The target was an FMN-dependent dehydrogenase from Actinomycetes.

Target sequence: MPSYRTVLTVAALRPGRSPGDVEDAARAAVEATTTLEAFQVGIVAGEPHVTVRFTGVDDAEAREVHERVTVAVDAVAETPRRLLGKVVAGRTVPLATGPGAWRE

Starting nanobody, numbered sequentially along the chain: QLQLVESGGGLVQAGGSMRLSCAASGSISNYTMGWHRQAPGKQRELVAAIILDLTFYDDSVKGRFTISRDNTKNTVYLQMNSLKVEDTAVYYCARLGASYGGDLAYWGQGTQVTVSS

Modelled complex:
Amino acid sequence: MPSYRTVLTVAALRPGRSPGDVEDAARAAVEATTTLEAFQVGIVAGEPHVTVRFTGVDDAEAREVHERVTVAVDAVAETPRRLLGKVVAGRTVPLATGPGAWRE
Amino acid sequence: QLQLVESGGGLVQAGGSMRLSCAASGSISNYTMGWHRQAPGKQRELVAAIILDLTFYDDSVKGRFTISRDNTKNTVYLQMNSLKVEDTAVYYCARLGASYGGDLAYWGQGTQVTVSS
């Protein structure tokens, strides 16, 4: 089963929200349709990131989950940069996301 | 306008410890605050960040550096232990902005940390 990562930069929490709300929003968004493998925090590419790791049957499902996670987390935190990646041989390979002008 | 003032830098021997402070002139409560460093000829890099009680570390400093905050003083700290020569850099405190177009982040003036062997 392929594994994917939604990687979100965290610039701020919205008023009255906590770091726990970020994990809860991400978990609920993933678990609506698939399995949450991990929620991790760290510095990635020089920025503070939360990484939401989940399973998907293919890239199309992963894009749907990514968008749902992004929307859910954005309700609790400012996430100015976001990335969907596929885990290939232990590495994160970026995938194109979103409709419209952001096509590959 | 938010002002950030770093202090606590200086000269220290390898294996030693040092604590940096960053005093903010305004509220930092909900924002991600970071410590960045820039060594000569290198790009500025984020080494630690904090938002509320959530902390982020670069792998190169994990286990050696601890970021913390005191909300009553609007101050962010970086405790640096087991210092190495490669930790030598100017350390900058920053508040990360929602817009990363460069001009919305707030930066301090920096404090020099020099680790001698």

All structures and outcomes here were computed, and none was measured at the bench.

The first variant carried A98K in CDR3, where the alanine had only grazed the target's A11 and E78. Its predicted affinity for the target was about maintained, and the starting design remained the template. The lysine brushed target E78 and P80 without forming a steady salt bridge, which suggested that this position lay too far out for the added charge to matter.

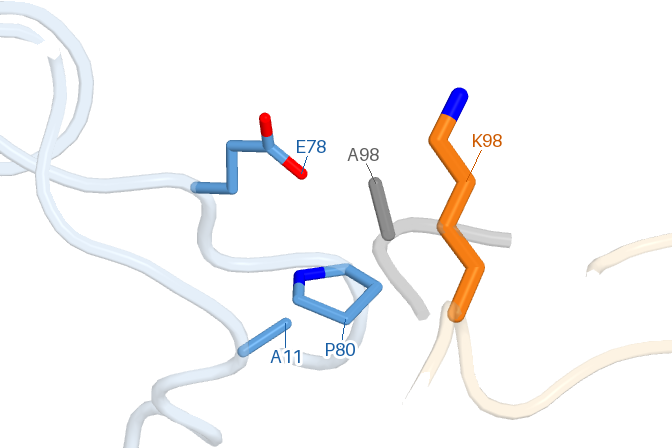
A98K beside target A11, E78 and P80, with the old side chain in gray, the new one in orange and target residues in blue. These views use one predicted model apiece and draw its polar contacts as dashes; only those that persist from model to model count as bonds in the text.

Y31P replaced a CDR1 tyrosine that rested against target A12. After this substitution, the predicted affinity was far lower, and the template was kept. The variant could not be placed reliably on the target. Proline restricts the backbone, and it may have distorted the stretch in which the binder's N30 and T32 hydrogen-bonded to the target's main chain.

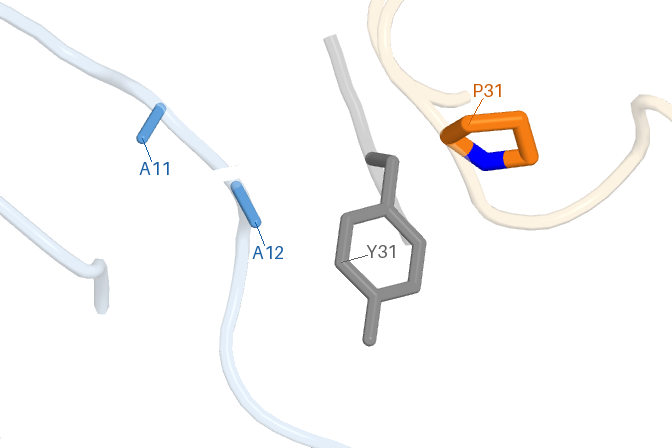
Y31P with target A11 and A12.

N30D put a charge on the CDR1 residue whose backbone hydrogen-bonded to that of target L13. With it engineered in, the binder was predicted to be a much looser partner, and it was not retained. No dependable binding mode emerged. Aspartate is nearly the size of asparagine, so the charge or the loss of the amide was a likelier cause than bulk.

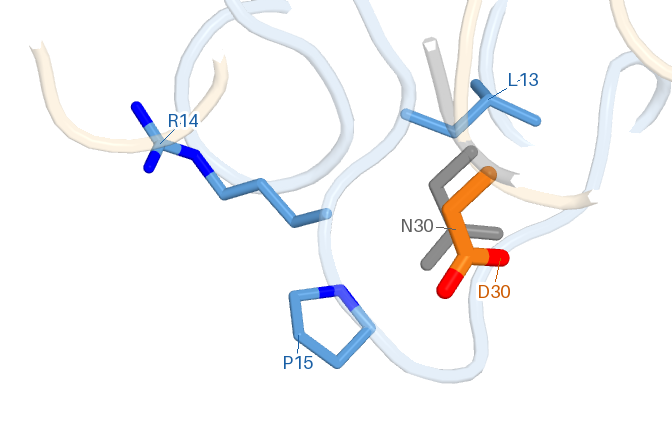
N30D with target L13, R14 and P15.

N30K placed a long, positive side chain at the same backbone link to target L13. In comparison to the template, this binder showed a loss of predicted affinity and was set aside. The hydrogen bond disappeared, the lysine only skimmed target A12, L13 and P15, and binder L54 came away from target V41. Although the bond joined main-chain atoms, the asparagine side chain may have supported the loop shape that allowed it.

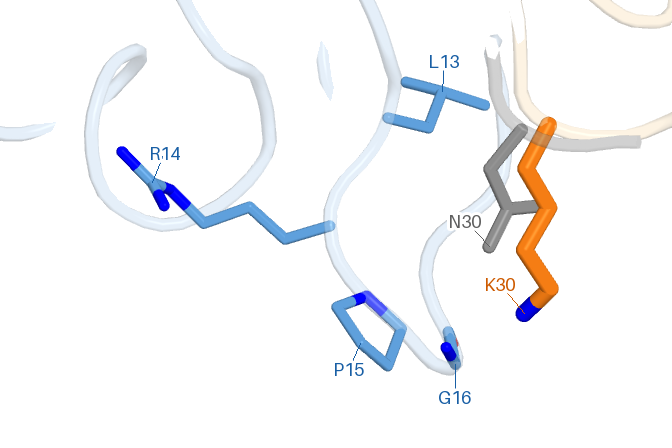
N30K with target L13, R14, P15 and G16.

T32Y enlarged a CDR1 threonine that hydrogen-bonded to the backbone of target V10 and A11, paired its own backbone with A11, and lay against target P48. The variant's computed affinity decreased sharply, so the threonine stayed. The modelled complex was too uncertain to interpret. A tyrosine ring probably could neither fit so close to the target's main chain nor put its hydroxyl where the threonine's had been.

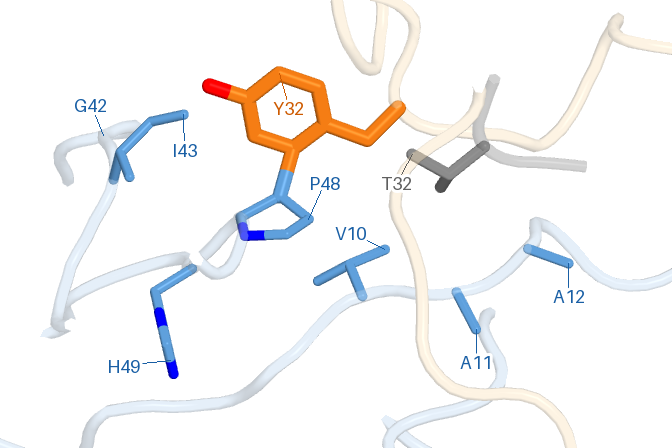
T32Y among target V10, A11, A12, G42, I43, P48 and H49.

D58K reversed the charge of a CDR2 residue in marginal contact with target I43. After D58K, the predicted affinity was about the same, and the template did not change. The lysine was equally marginal. Elsewhere, binder I51 gained contact with target V10, and binder Y100 with the V10 backbone and P48, while binder T32 and L96 left P48 and binder L54 left target V41. These changes may have offset one another.

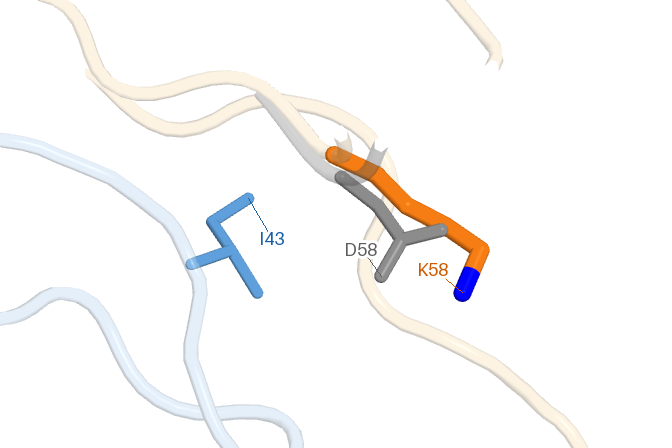
D58K beside target I43.

A49K lengthened a CDR2 alanine that lightly touched target I43 and P48. With this lysine built in, the target was predicted to find the binder a far looser partner, and the substitution was dropped. No trustworthy placement was obtained. The alanine's light contact may have reflected a confined space, with no room for a long, charged side chain against two nonpolar residues.

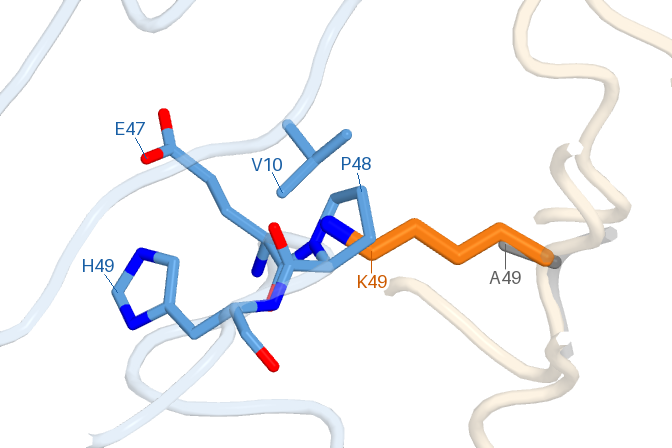
A49K laid onto the template's pose, with target V10, E47, P48 and H49.

F56N exchanged a CDR2 phenylalanine that lay across target V41, G42, I43, P48 and H49. Compared with the template, the binder carrying F56N showed a large loss of predicted affinity and was not kept. Its position on the target was unresolved. A small polar amide was probably a poor cover for this largely nonpolar face of the target's strands.

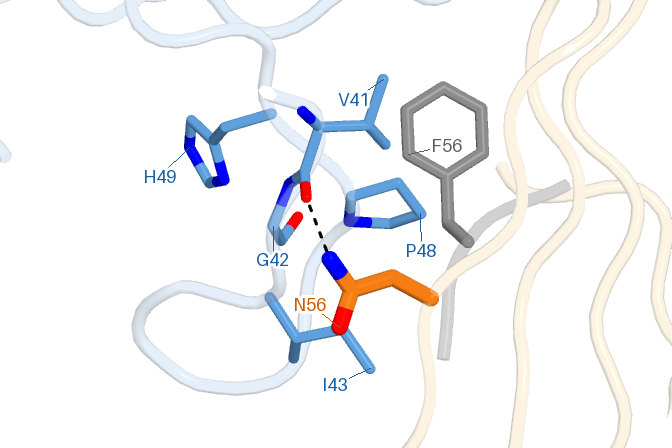
F56N with target V41, G42, I43, P48 and H49.

Y31K changed the CDR1 tyrosine resting on target A12 to lysine. The variant's predicted affinity was roughly maintained, and the template stood. The lysine made only glancing contact with target A11, A12 and E78. The aromatic ring therefore seemed dispensable, which supported reading the Y31P result as an effect on the backbone.

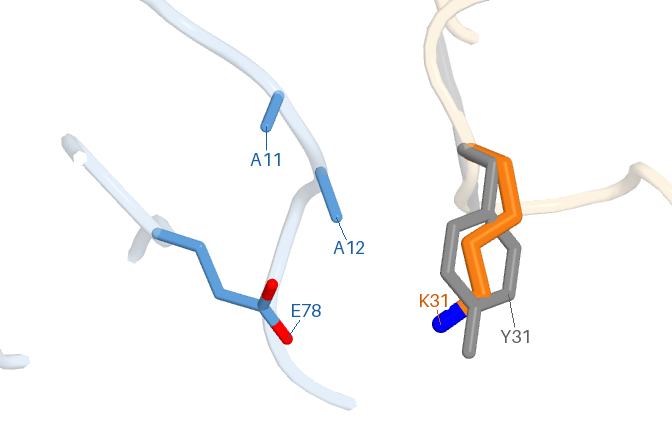
Y31K with target A11, A12 and E78.

N30W put an indole on the residue that paired with the backbone of target L13. After N30W, the computed affinity was much lower, and the asparagine was retained. The complex had no reliable geometry from which to read contacts. The large ring may have kept CDR1 from approaching the target loop closely enough to pair with it.

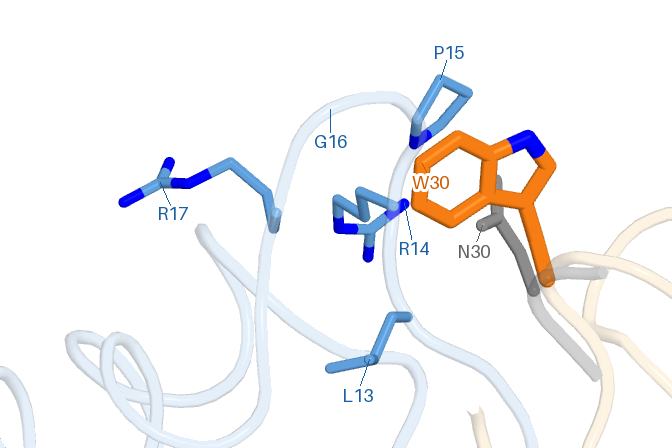
N30W with target L13, R14, P15, G16 and R17.

N30F substituted phenylalanine for the same asparagine, the backbone partner of target L13. Engineered into the binder, it made for a looser predicted partner and was not carried forward. The phenylalanine merely brushed target A12 and L13, and the hydrogen bond was gone. New contacts from binder A49 to target P48, and from binder Y100 to target E47 and P48, apparently did not compensate. With acidic, basic and aromatic replacements all disfavored, the position seemed to depend on asparagine's particular fit.

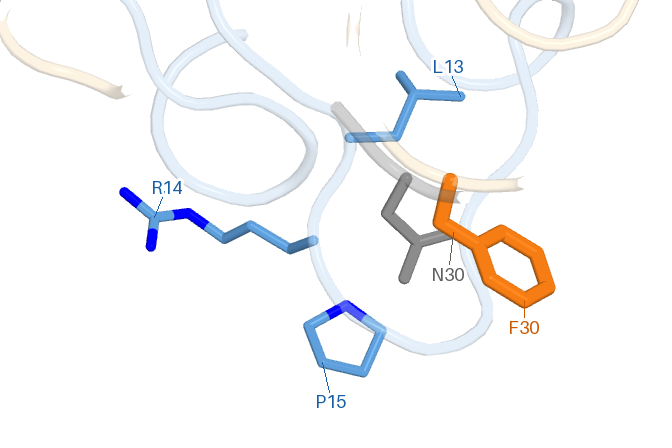
N30F with target L13, R14 and P15.

D58M gave a nonpolar side chain to the CDR2 position that just reached target I43. In comparison to the template, the variant showed essentially no change in predicted affinity, and the aspartate stayed. Methionine engaged I43 no more firmly. Since negative, positive and nonpolar residues fared alike, this side chain probably contributed little to the interface.

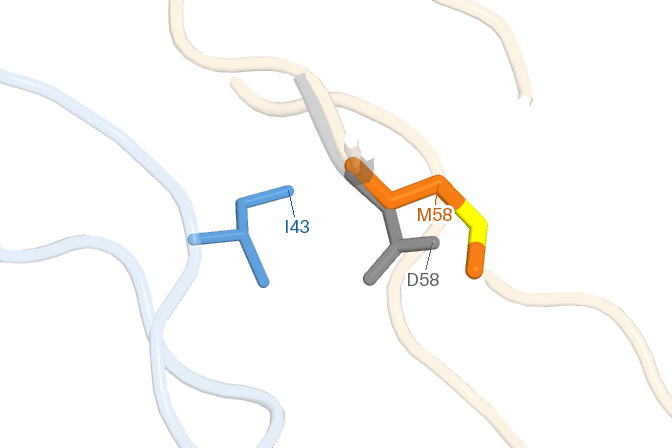
D58M beside target I43.

L54S shortened a CDR2 leucine that sat against target P19 and V41. The variant's predicted affinity increased, and it became the template. The serine had no lasting contact with the target, but the binder shifted: its I51 moved from target A12 and L13 onto V41, G42 and P48, and its F56 left P48. The leucine may have propped CDR2 in a less favorable position, so that removing its bulk let I51 settle onto the strands.

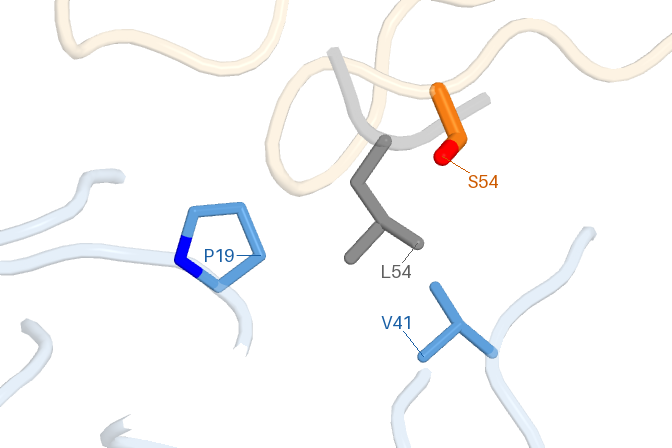
L54S with target P19 and V41.

T55P altered the next CDR2 residue, a threonine with no persistent target contact. After T55P, the predicted affinity was higher, and the proline joined S54 in the template. It made no steady contact either, so the contacts did not explain the gain. One possibility was that proline stiffened CDR2 in a shape suited to the target.

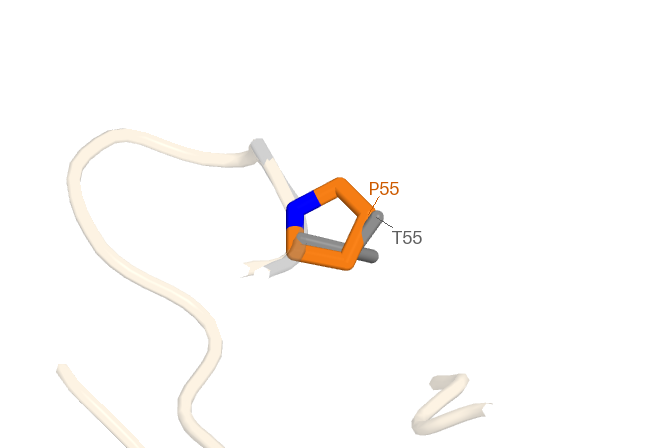
T55P, with no target residue near enough to be drawn.

F56L replaced the CDR2 phenylalanine, which now lay on target V41, G42 and I43. With leucine engineered in, the target was predicted to find the binder a tighter partner, and this variant became the template. The leucine sat on target G42 and P48. Binder A49 traded target I43 for P48, binder I51 gained target V10 and H49 while leaving G42, and binder T32 lost its packing against target A11. Taken with F56N, which was tested on the earlier template, this suggested that the position needed a nonpolar side chain, and that a smaller one let its neighbors seat better.

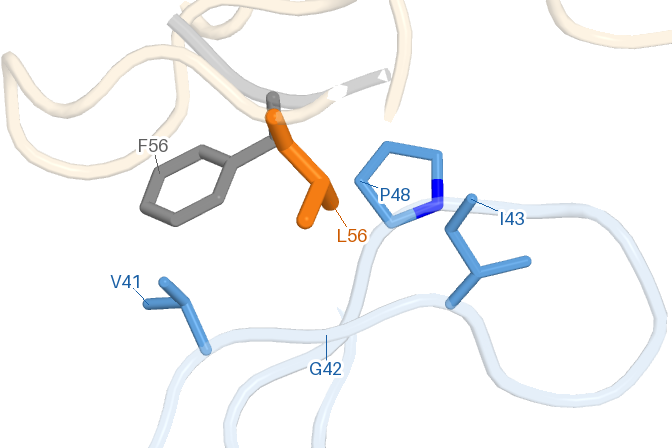
F56L with target V41, G42, I43 and P48.

L96D introduced an acid in place of the CDR3 leucine that leaned on target P48. Relative to the template, the binder carrying L96D showed a large loss of computed affinity, so the leucine was kept. The binder moved, and the aspartate lay against target A11 instead. Binder L46, I51 and D53 lost their contacts with target E47, V10 and P19, respectively. A carboxylate was probably costly to bury beside P48, and the nearby target E47 may have repelled it.

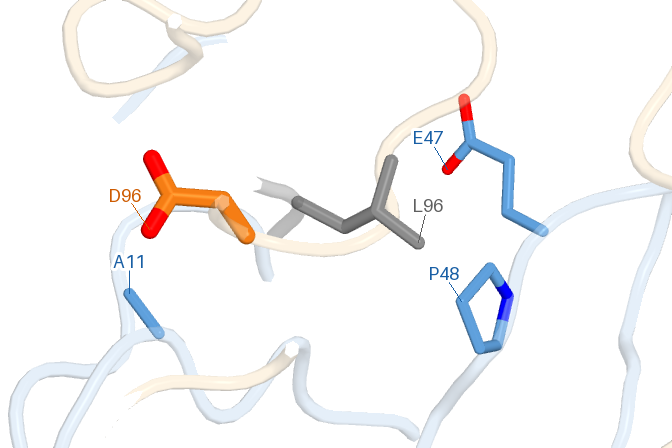
L96D with target A11, E47 and P48.

T32Q lengthened the CDR1 threonine that hydrogen-bonded to the backbone of target V10 and paired main chains with A11. The variant's predicted affinity decreased greatly, and the template was unchanged. Glutamine bonded to the A11 backbone and touched target P48, but both original bonds were lost and the binder shifted. Binder L46 left target E47 and P48, and binder A49 also left P48. Binder I51 reached target I43, and binder S99 and Y100 formed hydrogen bonds to target E78 and D74, evidently without making up the difference. As with tyrosine, the side chain seemed too long for this close approach.

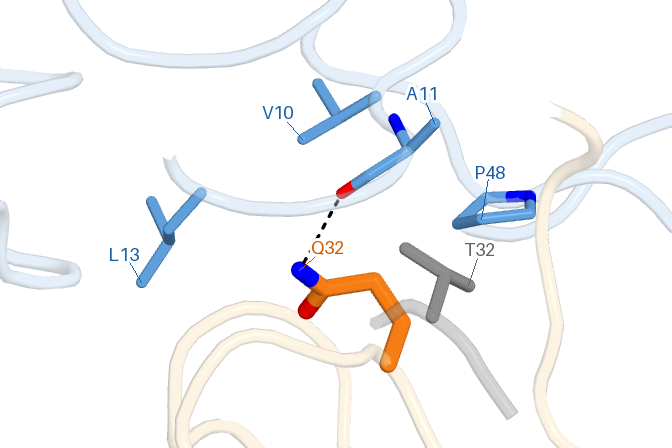
T32Q with target V10, A11, L13 and P48.

L52T changed a CDR2 leucine nestled among target L13, P19, V22 and V50. With L52T built in, the binder was expected to be a far looser partner, and the substitution was discarded. No credible arrangement of the complex was found. Threonine, shorter and partly polar, probably could not fill this hydrophobic pocket.

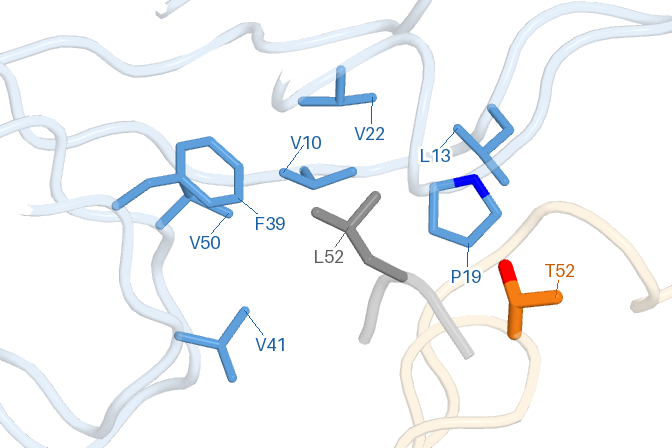
L52T laid onto the template's pose, with target V10, L13, P19, V22, F39, V41 and V50.

The best design of the series carried L54S, T55P and F56L. It ranked far above the starting nanobody in predicted binding, and its interface was modelled with confidence.

Final sequence: QLQLVESGGGLVQAGGSMRLSCAASGSISNYTMGWHRQAPGKQRELVAAIILDSPLYDDSVKGRFTISRDNTKNTVYLQMNSLKVEDTAVYYCARLGASYGGDLAYWGQGTQVTVSS

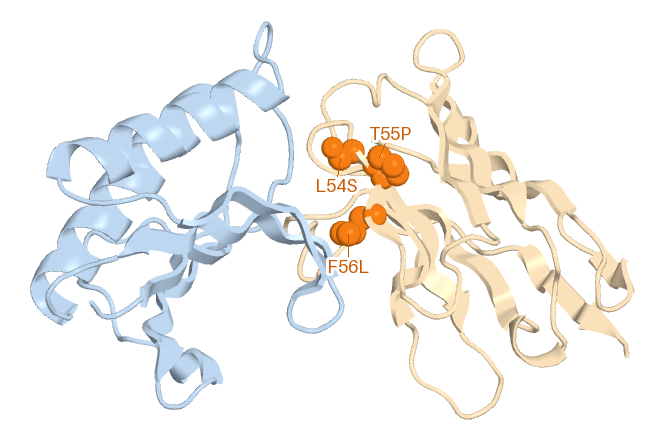
The whole final complex, with the target in pale blue, the binder in pale orange and the side chains changed by L54S, T55P and F56L as orange spheres.

The predictions favored a binder that paired CDR1 with the backbone of the target's V10 to L13 loop and covered the adjoining nonpolar surface with aliphatic side chains. The pairing was best served by asparagine at binder position 30 and threonine at 32. In CDR2, L52 filled the pocket formed by target L13, P19, V22 and V50, while I51 spanned target V10, V41, P48 and H49. Target P48 was a hub, also ringed by the binder's L46, L56, L96 and small A49. Hydrogen bonds from binder H36 to target E47 and from the binder's G97 backbone to target T9 added polar contacts, although these positions, like 46 and 51, were never varied.

Within CDR2, the predictions preferred serine to leucine at 54, proline to threonine at 55, and leucine to phenylalanine at 56, each tested on top of the preceding change. They disfavored every replacement tried at binder position 30, proline at 31, longer side chains at 32, lysine at 49, aspartate at 96, and small polar residues at 52 and 56. Lysine at 31, 58 or 98 and methionine at 58 were tolerated but brought no predicted gain.